Reading the interface of a minibinder for a Halomarina protein

The starting design is an 80-residue minibinder set against a Halobacterial output domain-containing protein from Halomarina. The structures, and every rise, fall or lack of change in binding, are estimated by computation, and none is measured.

Target sequence, possibly one domain of the protein: MTETRPSVAVVEAIAREAGVSPLDLPPLYDAIDPDSLDRLLPQDGTAEMTFRYYGYEVTLSDASDVRVTAVECASDTTGRQVAVVD

Starting design: SHRNMKAVAVLDEKNDILIITATVDGKTVTETLMAKGKGKKKYKGVRAKAIDVDDPNMVKVSVYFKNGEFILSMRMPIPQ

A model of the two together, with the target as the first chain:
């Protein structure tokens, strides 16, 4: 029985959305402490966190439900938007 | 009437943790985040708001920079 940690799921979701390797992303700890993220999101999905990482707003309650939306920069909208958010 | 809610976020620089506390009708929930490395500085001087949600057993706390820019939020169960 193998389960993905929330912190890993976030990095993979952002890499997929941005079209880069996870290895090319800045360290997740620059945005949020990965161990704290994994501790605060128990498997039963009762908690939920939203934070910003690599130009995206990320919301999740567990590793299987990671939602990402591109955050607008100062210039015009040129980024992809995730239809799942709002 | 409405739920009486308050939220506070405090950076404990000695222990490198951000302490987020919500009080809802006299019940308190506290969560901590490790605030090390580059992330620690962004939590200095932060403000928090408690936000009502549909579920009476839950509270949402949003944390902002001193200038009002959003940092993070979390939805937490209130202790029974």
């Amino acid at each position: 029985m193998t389960e993905t940690r929330p912190s890993v799921a976030v990095v993979e979701a952002i890499a997929r959305e941005a079209g880069v390797s996870p290895l090319d992303l800045p360290p997740l700890y620059d945005a949020i402490d990965p161990d704290s993220l994994d501790r605060l999101l128990p498997q039963d999905g009762t908690a939920e966190m939203t934070f910003r990482y690599y130009g995206y707003e990320v919301t999740l309650s567990d590793a299987s439900d990671v939602r990402v939306t591109a955050v607008e920069c100062a210039s015009d909208t040129t980024g992809r938007q995730v239809a799942v958010v709002d | 009437s409405h739920r009486n809610m308050k939220a506070v976020a405090v950076l404990d620089e000695k222990n490198d943790i951000l302490i987020i506390t919500a009080t809802v009708d006299g019940k308190t929930v506290t969560e901590t985040l490790m605030a090390k490395g580059k992330g620690k500085k962004k939590y200095k001087g932060v403000r928090a708001k408690a936000i009502d949600v549909d579920d009476p057993n839950m509270v949402k706390v949003s944390v902002y920079f001193k200038n009002g820019e959003f940092i993070l939020s979390m939805r937490m169960p209130i202790p029974q």

The binder's strand 7 pairs with a target strand, joining the backbone of Ser73 to the target's Thr50 and that of Arg75 to the target's Glu48. Nearby, binder Phe70 rests on the target's Thr50 and Arg52, Leu72 on its Phe51, and Met74 on its Met49. Strand 4 meets a target helix, with binder Leu33 against its Ser36 and Leu40, and binder Thr32 and Met34 hydrogen bonded to its Arg39 and Ser36. From helix 1, binder Lys42 hydrogen bonds to the backbone of the target's Ala31.

Each step makes replacements in the parent, the best design so far, and is compared with it. A variant is carried forward only if it becomes the new parent.

Step 1. Could K60E give the binder a tighter predicted hold on the target?

Result: Yes, the predicted hold is tighter, and this variant becomes the parent. Position 60 lies in strand 6, where neither lysine nor glutamate makes lasting contact with the target. The replacement reverses a charge, but the contacts do not explain the gain.

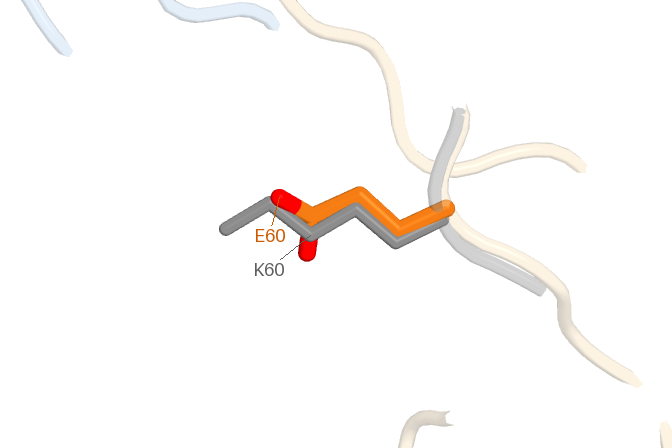
K60E, with no target residue near enough to draw; close-ups show the old side chain in gray, the new one in orange and target residues in blue. Dashes in these pictures mark polar contacts in a single prediction; only those that persist from model to model count as bonds in the text.

Step 2. For the P77K variant, which way, if any, does predicted binding move?

Result: Sharply downward. Neither the proline nor the lysine at this strand 7 position touches the target consistently, so the contacts offer no reason. Proline restricts the backbone, and its loss may loosen the end of the pairing strand.

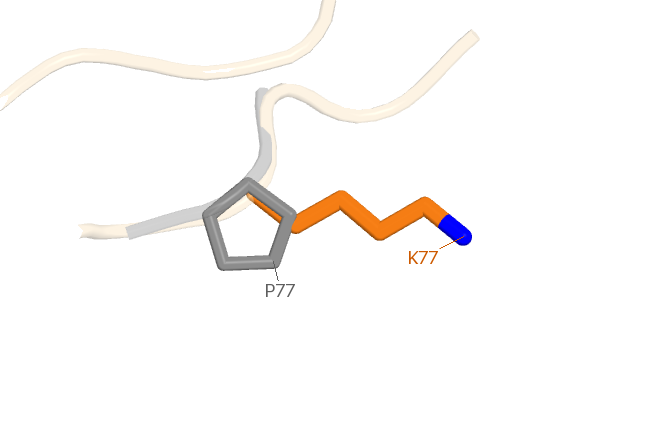
P77K, with no target residue within drawing range.

Step 3. Is the L72H variant predicted to strengthen or weaken binding?

Result: It is predicted to weaken it greatly. In the parent, Leu72 of strand 7 lies against the target's Phe51, while the histidine variant cannot be placed reliably on the target. A polar ring is probably a poor substitute for leucine beside this hydrophobic residue.

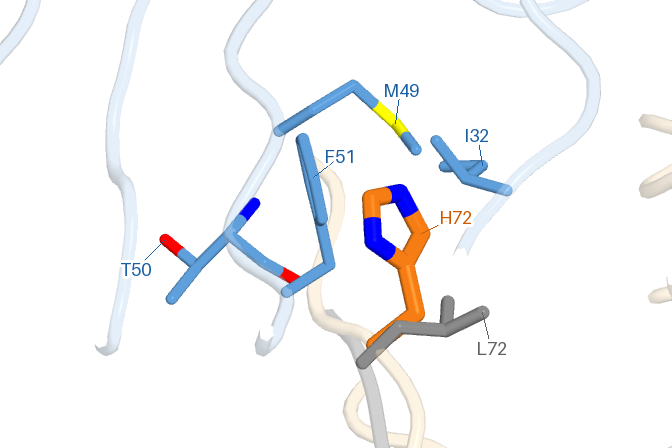
L72H, overlaid on the parent's pose, with the target's Ile32, Met49, Thr50 and Phe51.

Step 4. Can I order K36D together with Y43V without worrying about losing predicted binding?

Result: No, binding is expected to drop steeply. The parent's Lys36, in a loop, rests on the target's Tyr29 and makes a backbone hydrogen bond with it, while Tyr43 in helix 1 grazes the target's Ala31 and Ile32. The variant has no dependable binding position. Either the charge reversal or the loss of aromatic bulk could be responsible.

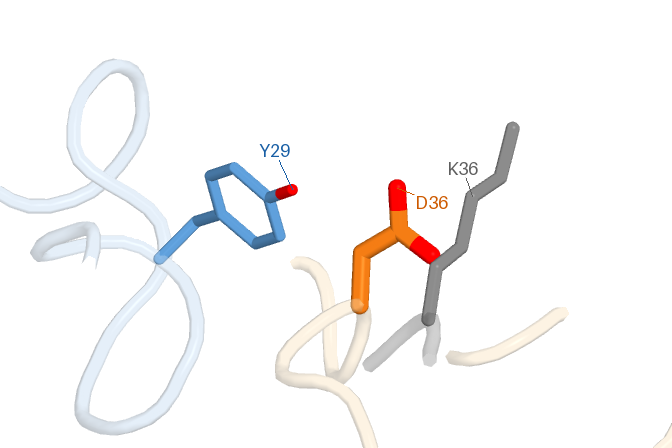
K36D beside the target's Tyr29.

Step 5. True or false: the K36V variant is predicted to bind less tightly than the parent.

Result: True, its modelled binding is weaker. Valine touches the target's Tyr29, Ile32 and Asp33, but the backbone hydrogen bond to Tyr29 disappears. Binder Lys42 also loses its bond to the target's Ala31, and Leu72 leaves the target's Phe51. The wider local contact apparently fails to repay these losses.

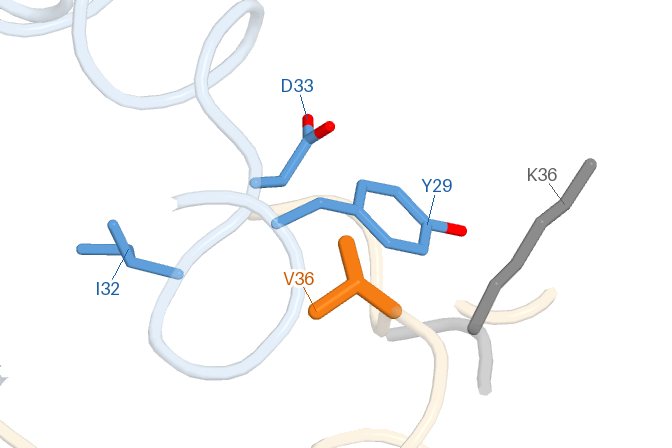
K36V with the target's Tyr29, Ile32 and Asp33.

Step 6. Could L33F tighten the binder's modelled hold?

Result: No, the modelled hold is far looser. Phenylalanine keeps this strand 4 position against the target's Ser36 and Leu40 and also reaches its Ile32 and Met49. Touching more need not mean fitting better, and the rigid ring may be too bulky here.

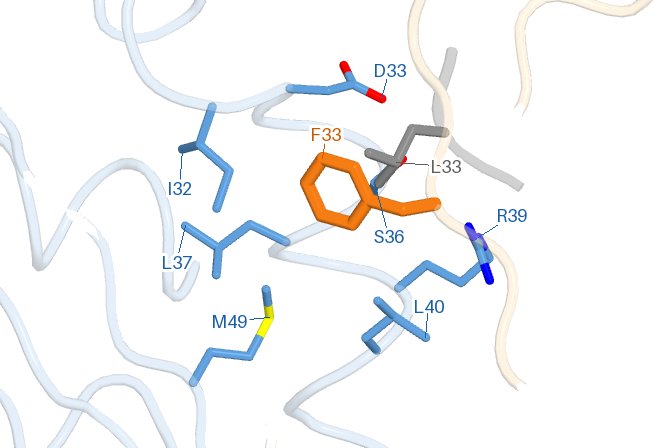
L33F among the target's Ile32, Asp33, Ser36, Leu37, Arg39, Leu40 and Met49.

Step 7. For the A35V variant, indicate the direction of any change in computed binding.

Result: Downward: computed binding deteriorates. Ala35, in a loop, brushes the target's Tyr29, whereas valine makes no lasting contact. Binder Lys38, Lys42 and Leu72 lose their contacts with the target's Asp30, Ala31 and Phe51, respectively. The branched side chain may disturb the loop and how its neighbours sit.

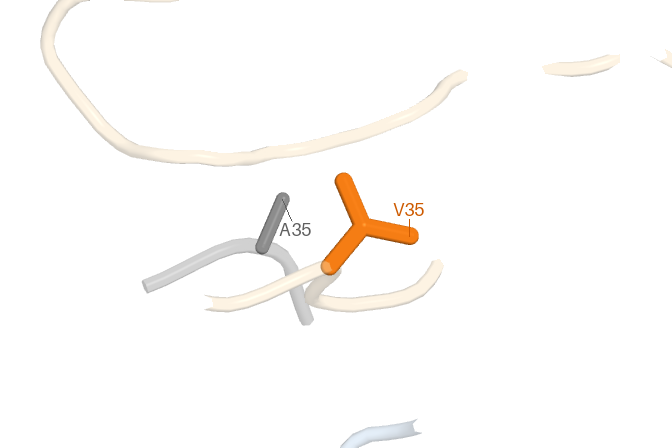
A35V, with the parent overlaid on the variant's pose and no target residue near enough to draw.

Step 8. Is F70Y predicted to strengthen or weaken binding?

Result: It is predicted to weaken it by a wide margin. Phe70, in the loop before strand 7, covers the target's Thr50 and Arg52, but with tyrosine the placement of the binder becomes uncertain. The only addition is a hydroxyl, which may lack room or a hydrogen-bonding partner.

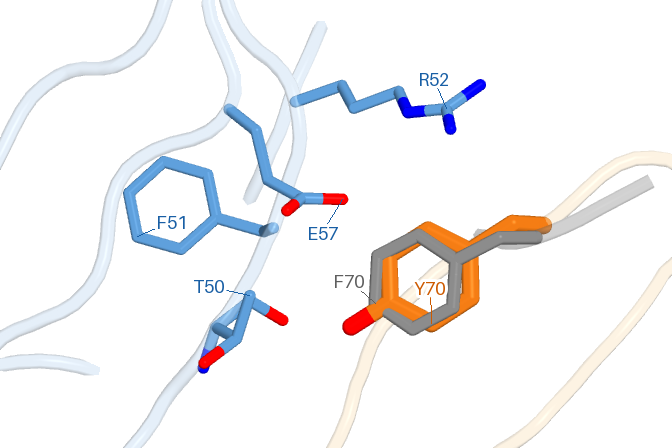
F70Y, overlaid on the parent's pose, with the target's Thr50, Phe51, Arg52 and Glu57.

Step 9. Going by the prediction, can I order L33V without fear of losing binding?

Result: No, predicted binding falls a long way. Leucine sits against the target's Ser36 and Leu40, while the valine variant finds no reliable position. Valine may be too short to fill the space. Together with phenylalanine, this suggests that shape matters here as well as hydrophobicity.

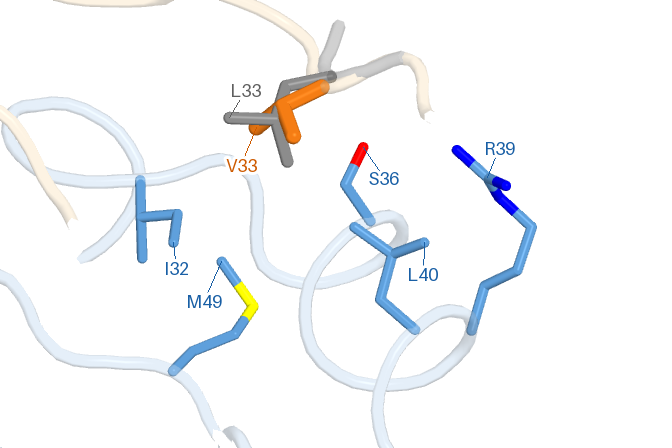
L33V with the target's Ile32, Ser36, Arg39, Leu40 and Met49.

Step 10. True or false: the variant with E69K and F70H is expected to bind less tightly than the parent.

Result: True, weaker binding is expected. In the parent's loop, Glu69 skims the target's Arg52 and Phe70 lies on its Thr50 and Arg52. The variant docks differently, with Lys69 touching and hydrogen bonding to the target's Tyr29, and His70 touching its Ile32 and hydrogen bonding to the backbone of its Ala31 and Asp33. This arrangement seems less favorable, though neither replacement can be singled out.

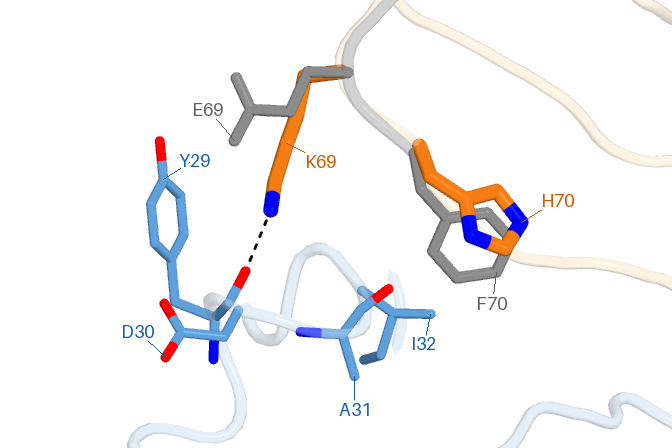
E69K and F70H, with the parent overlaid on the variant's pose, near the target's Tyr29, Asp30, Ala31 and Ile32.

Step 11. Could E31K combined with L72A give a tighter predicted hold?

Result: No, the predicted hold is much looser. In the parent, the loop residue Glu31 leans on the target's Leu40 and Leu72 on its Phe51, while the variant cannot be placed with confidence. Alanine removes most of a hydrophobic side chain, a plausible cause, but the charge reversal could also contribute.

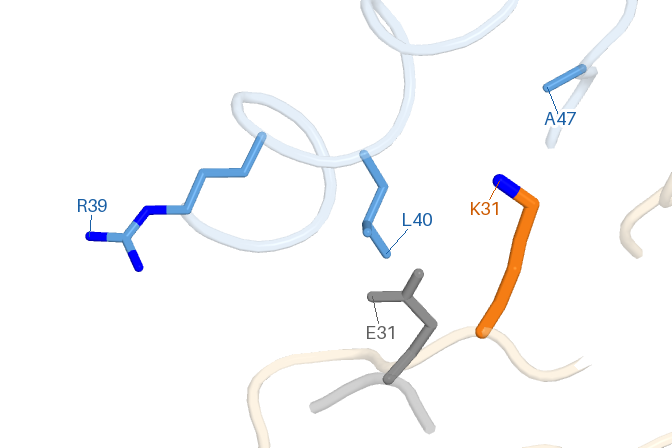
E31K with the target's Arg39, Leu40 and Ala47.

Step 12. For the L72P variant, indicate the direction of any change in modelled binding.

Result: Steeply downward. The leucine that meets the target's Phe51 is gone, and no trustworthy binding position emerges. Like histidine and alanine, proline probably cannot reproduce leucine's fit. It also lacks a backbone NH and tends to distort strands, a likely handicap beside the pairing residue Ser73.

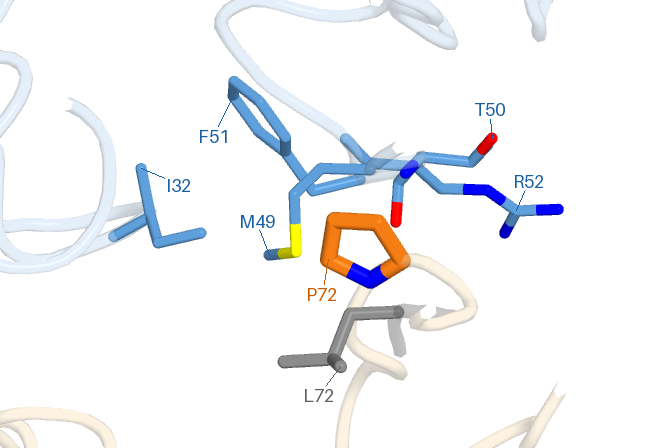
L72P, overlaid on the parent's pose, with the target's Ile32, Met49, Thr50, Phe51 and Arg52.

Step 13. Is the I71R variant predicted to strengthen or weaken binding?

Result: It is predicted to weaken it. Ile71 in strand 7 lightly touches the target's Thr50, Phe51 and Arg52. Arginine instead hydrogen bonds to the backbone of the target's Ala31, while binder Lys42 loses its bond there and Lys38 leaves the target's Asp30. The arginine may be displacing an existing partner.

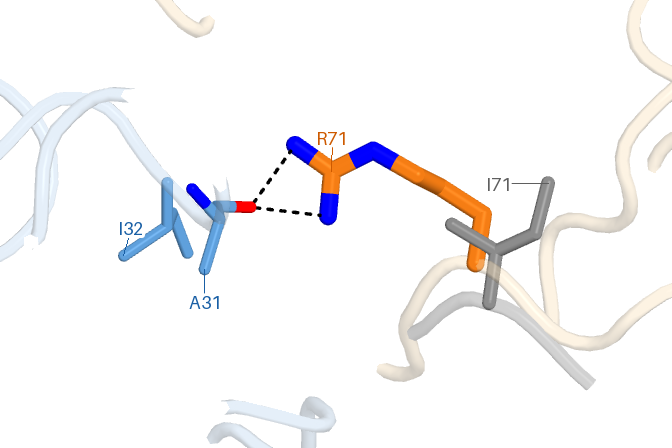
I71R with the target's Ala31 and Ile32.

Step 14. Can I order G39L without worrying about losing predicted binding?

Result: Yes, binding is expected to improve, and this variant becomes the parent. Gly39 in helix 1 hardly reaches the target's Asp30, whereas leucine settles against its Tyr29, Ile32 and Asp33. The new side chain probably fills an empty, partly hydrophobic space, and leucine also suits a helix better than glycine does.

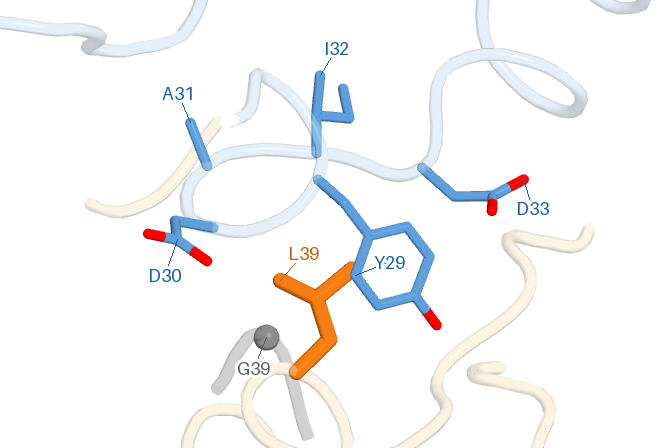
G39L with the target's Tyr29, Asp30, Ala31, Ile32 and Asp33.

Step 15. True or false: the L39Y variant is predicted to bind less tightly than the parent.

Result: True, and the predicted loss is large. Tyrosine touches the same target residues as leucine, Tyr29, Ile32 and Asp33, and adds hydrogen bonds to their backbone. The contacts alone do not account for the drop. A space that accommodates leucine may be too tight for the larger ring.

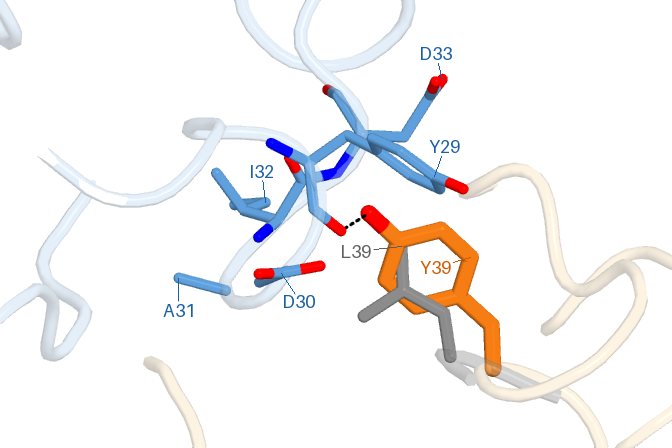
L39Y with the target's Tyr29, Asp30, Ala31, Ile32 and Asp33.

Step 16. Could L33R give the binder a tighter computed hold?

Result: No, the computed hold loosens greatly. Arginine makes a backbone hydrogen bond with the target's Arg39 but gives up leucine's contacts with its Ser36 and Leu40. The binder shifts, with Thr32 losing its own bond to the target's Arg39 and residues from Glu31 to Ala35 changing partners. A long, charged side chain appears unsuited to a site that fits leucine.

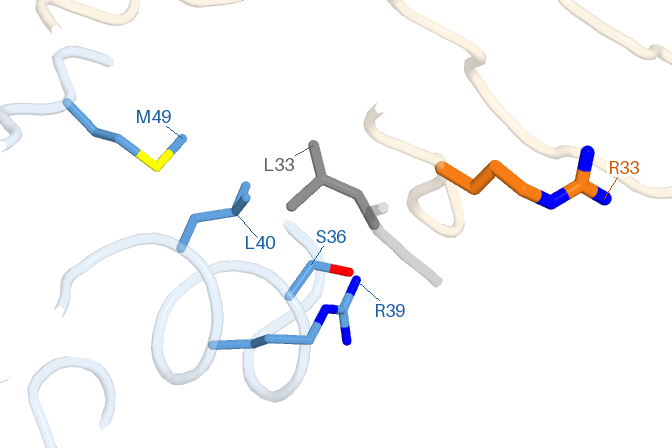
L33R with the target's Ser36, Arg39, Leu40 and Met49.

Step 17. For the variant with E31P and I78L, indicate the direction of any change in predicted binding.

Result: Upward: predicted binding improves, and both replacements pass into the new parent. Pro31 only grazes the target's Leu40, on which glutamate rests in the earlier design, and neither side chain at loop position 78 keeps contact with the target. Elsewhere, binder Leu33 now reaches the target's Ile32, and Pro77 its Thr46. The binder may be seated better, but the credit cannot be divided between the replacements.

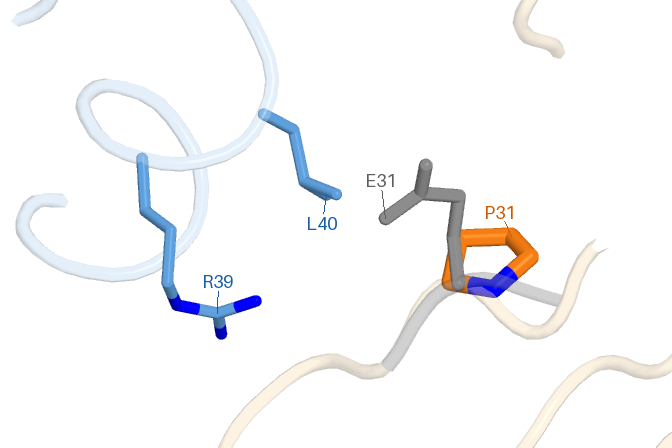
E31P with the target's Arg39 and Leu40.

Step 18. Is M74H predicted to strengthen or weaken binding?

Result: It is predicted to weaken it severely. Histidine keeps this strand 7 position on the target's Met49 and also touches its Leu40, but the binder shifts. Binder Lys38 loses its salt bridge to the target's Asp30, and Leu39 leaves the target's Tyr29 and Ile32. A rigid, polar ring probably fits these hydrophobic neighbours less well than flexible methionine.

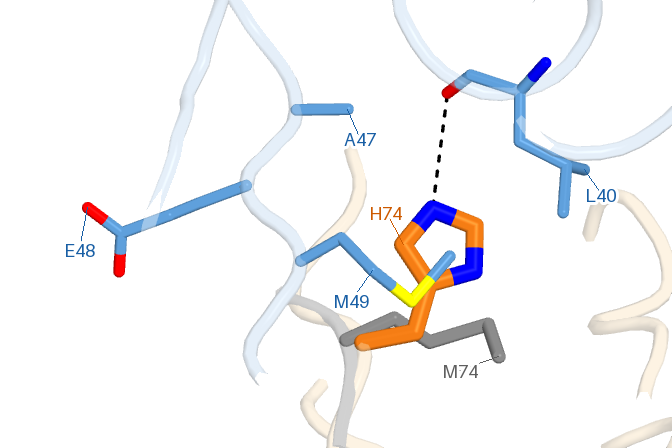
M74H with the target's Leu40, Ala47, Glu48 and Met49.

Step 19. Can I order A35V in the current parent without worrying about losing predicted binding?

Result: No, binding is again expected to drop. Alanine and valine both just brush the target's Tyr29, but binder Leu39 loses the target's Asp33 and Lys42 loses its bond to the target's Ala31. That bond breaks in both parents, suggesting that extra bulk in this loop unsettles helix 1.

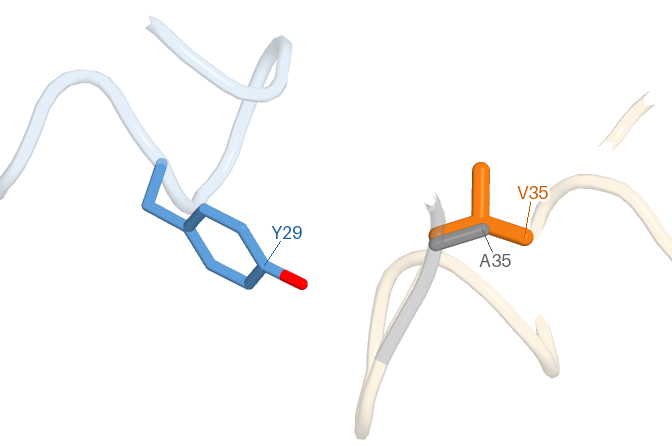
A35V beside the target's Tyr29.

The best design overall comes from step 17 and carries K60E, G39L, E31P and I78L. Its interface is modelled with confidence, and its predicted binding is far better than that of the starting design.

Final design: SHRNMKAVAVLDEKNDILIITATVDGKTVTPTLMAKGKLKKKYKGVRAKAIDVDDPNMVEVSVYFKNGEFILSMRMPLPQ

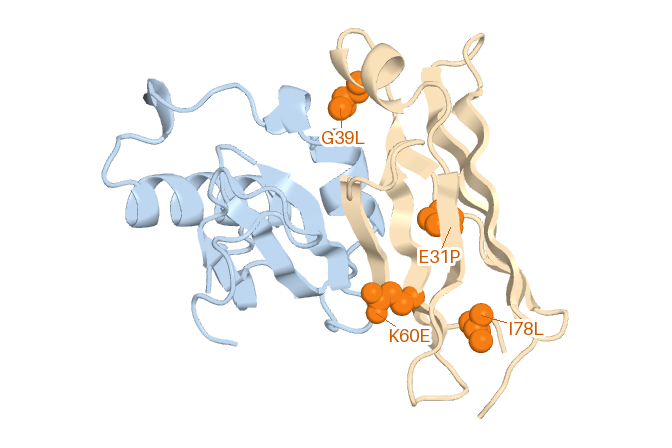
The whole final complex, with the target in pale blue, the binder in pale orange and the side chains that differ from the start as orange spheres.

For this target, the predictions favor a binder that pairs with its exposed strand through the backbone of Ser73 and Arg75, supported by hydrophobic side chains. These are Phe70 on the target's Thr50 and Arg52, Leu72 on its Phe51, and Met74 on its Met49, with Pro77 reaching its Thr46. Polar rings at positions 70, 72 and 74 fare poorly, as do proline at 72, arginine at 71 and lysine at 77.

On the target's helical side, the predictions favor leucine at binder position 33, against the target's Ile32, Ser36 and Leu40, and at position 39, against its Tyr29, Ala31, Ile32 and Asp33. The aromatics tried at both sites do much worse, as do valine and arginine at 33. Around these leucines, the favored design keeps hydrogen bonds from Thr32, Met34, Lys36 and Lys42, a salt bridge from Lys38 to the target's Asp30, and a small alanine at 35. Glu60 helps for reasons the contacts do not show, and Pro31 and Leu78 are supported only as a pair. What the predictions discourage is adding bulk or new hydrogen bonds at the expense of the existing fit.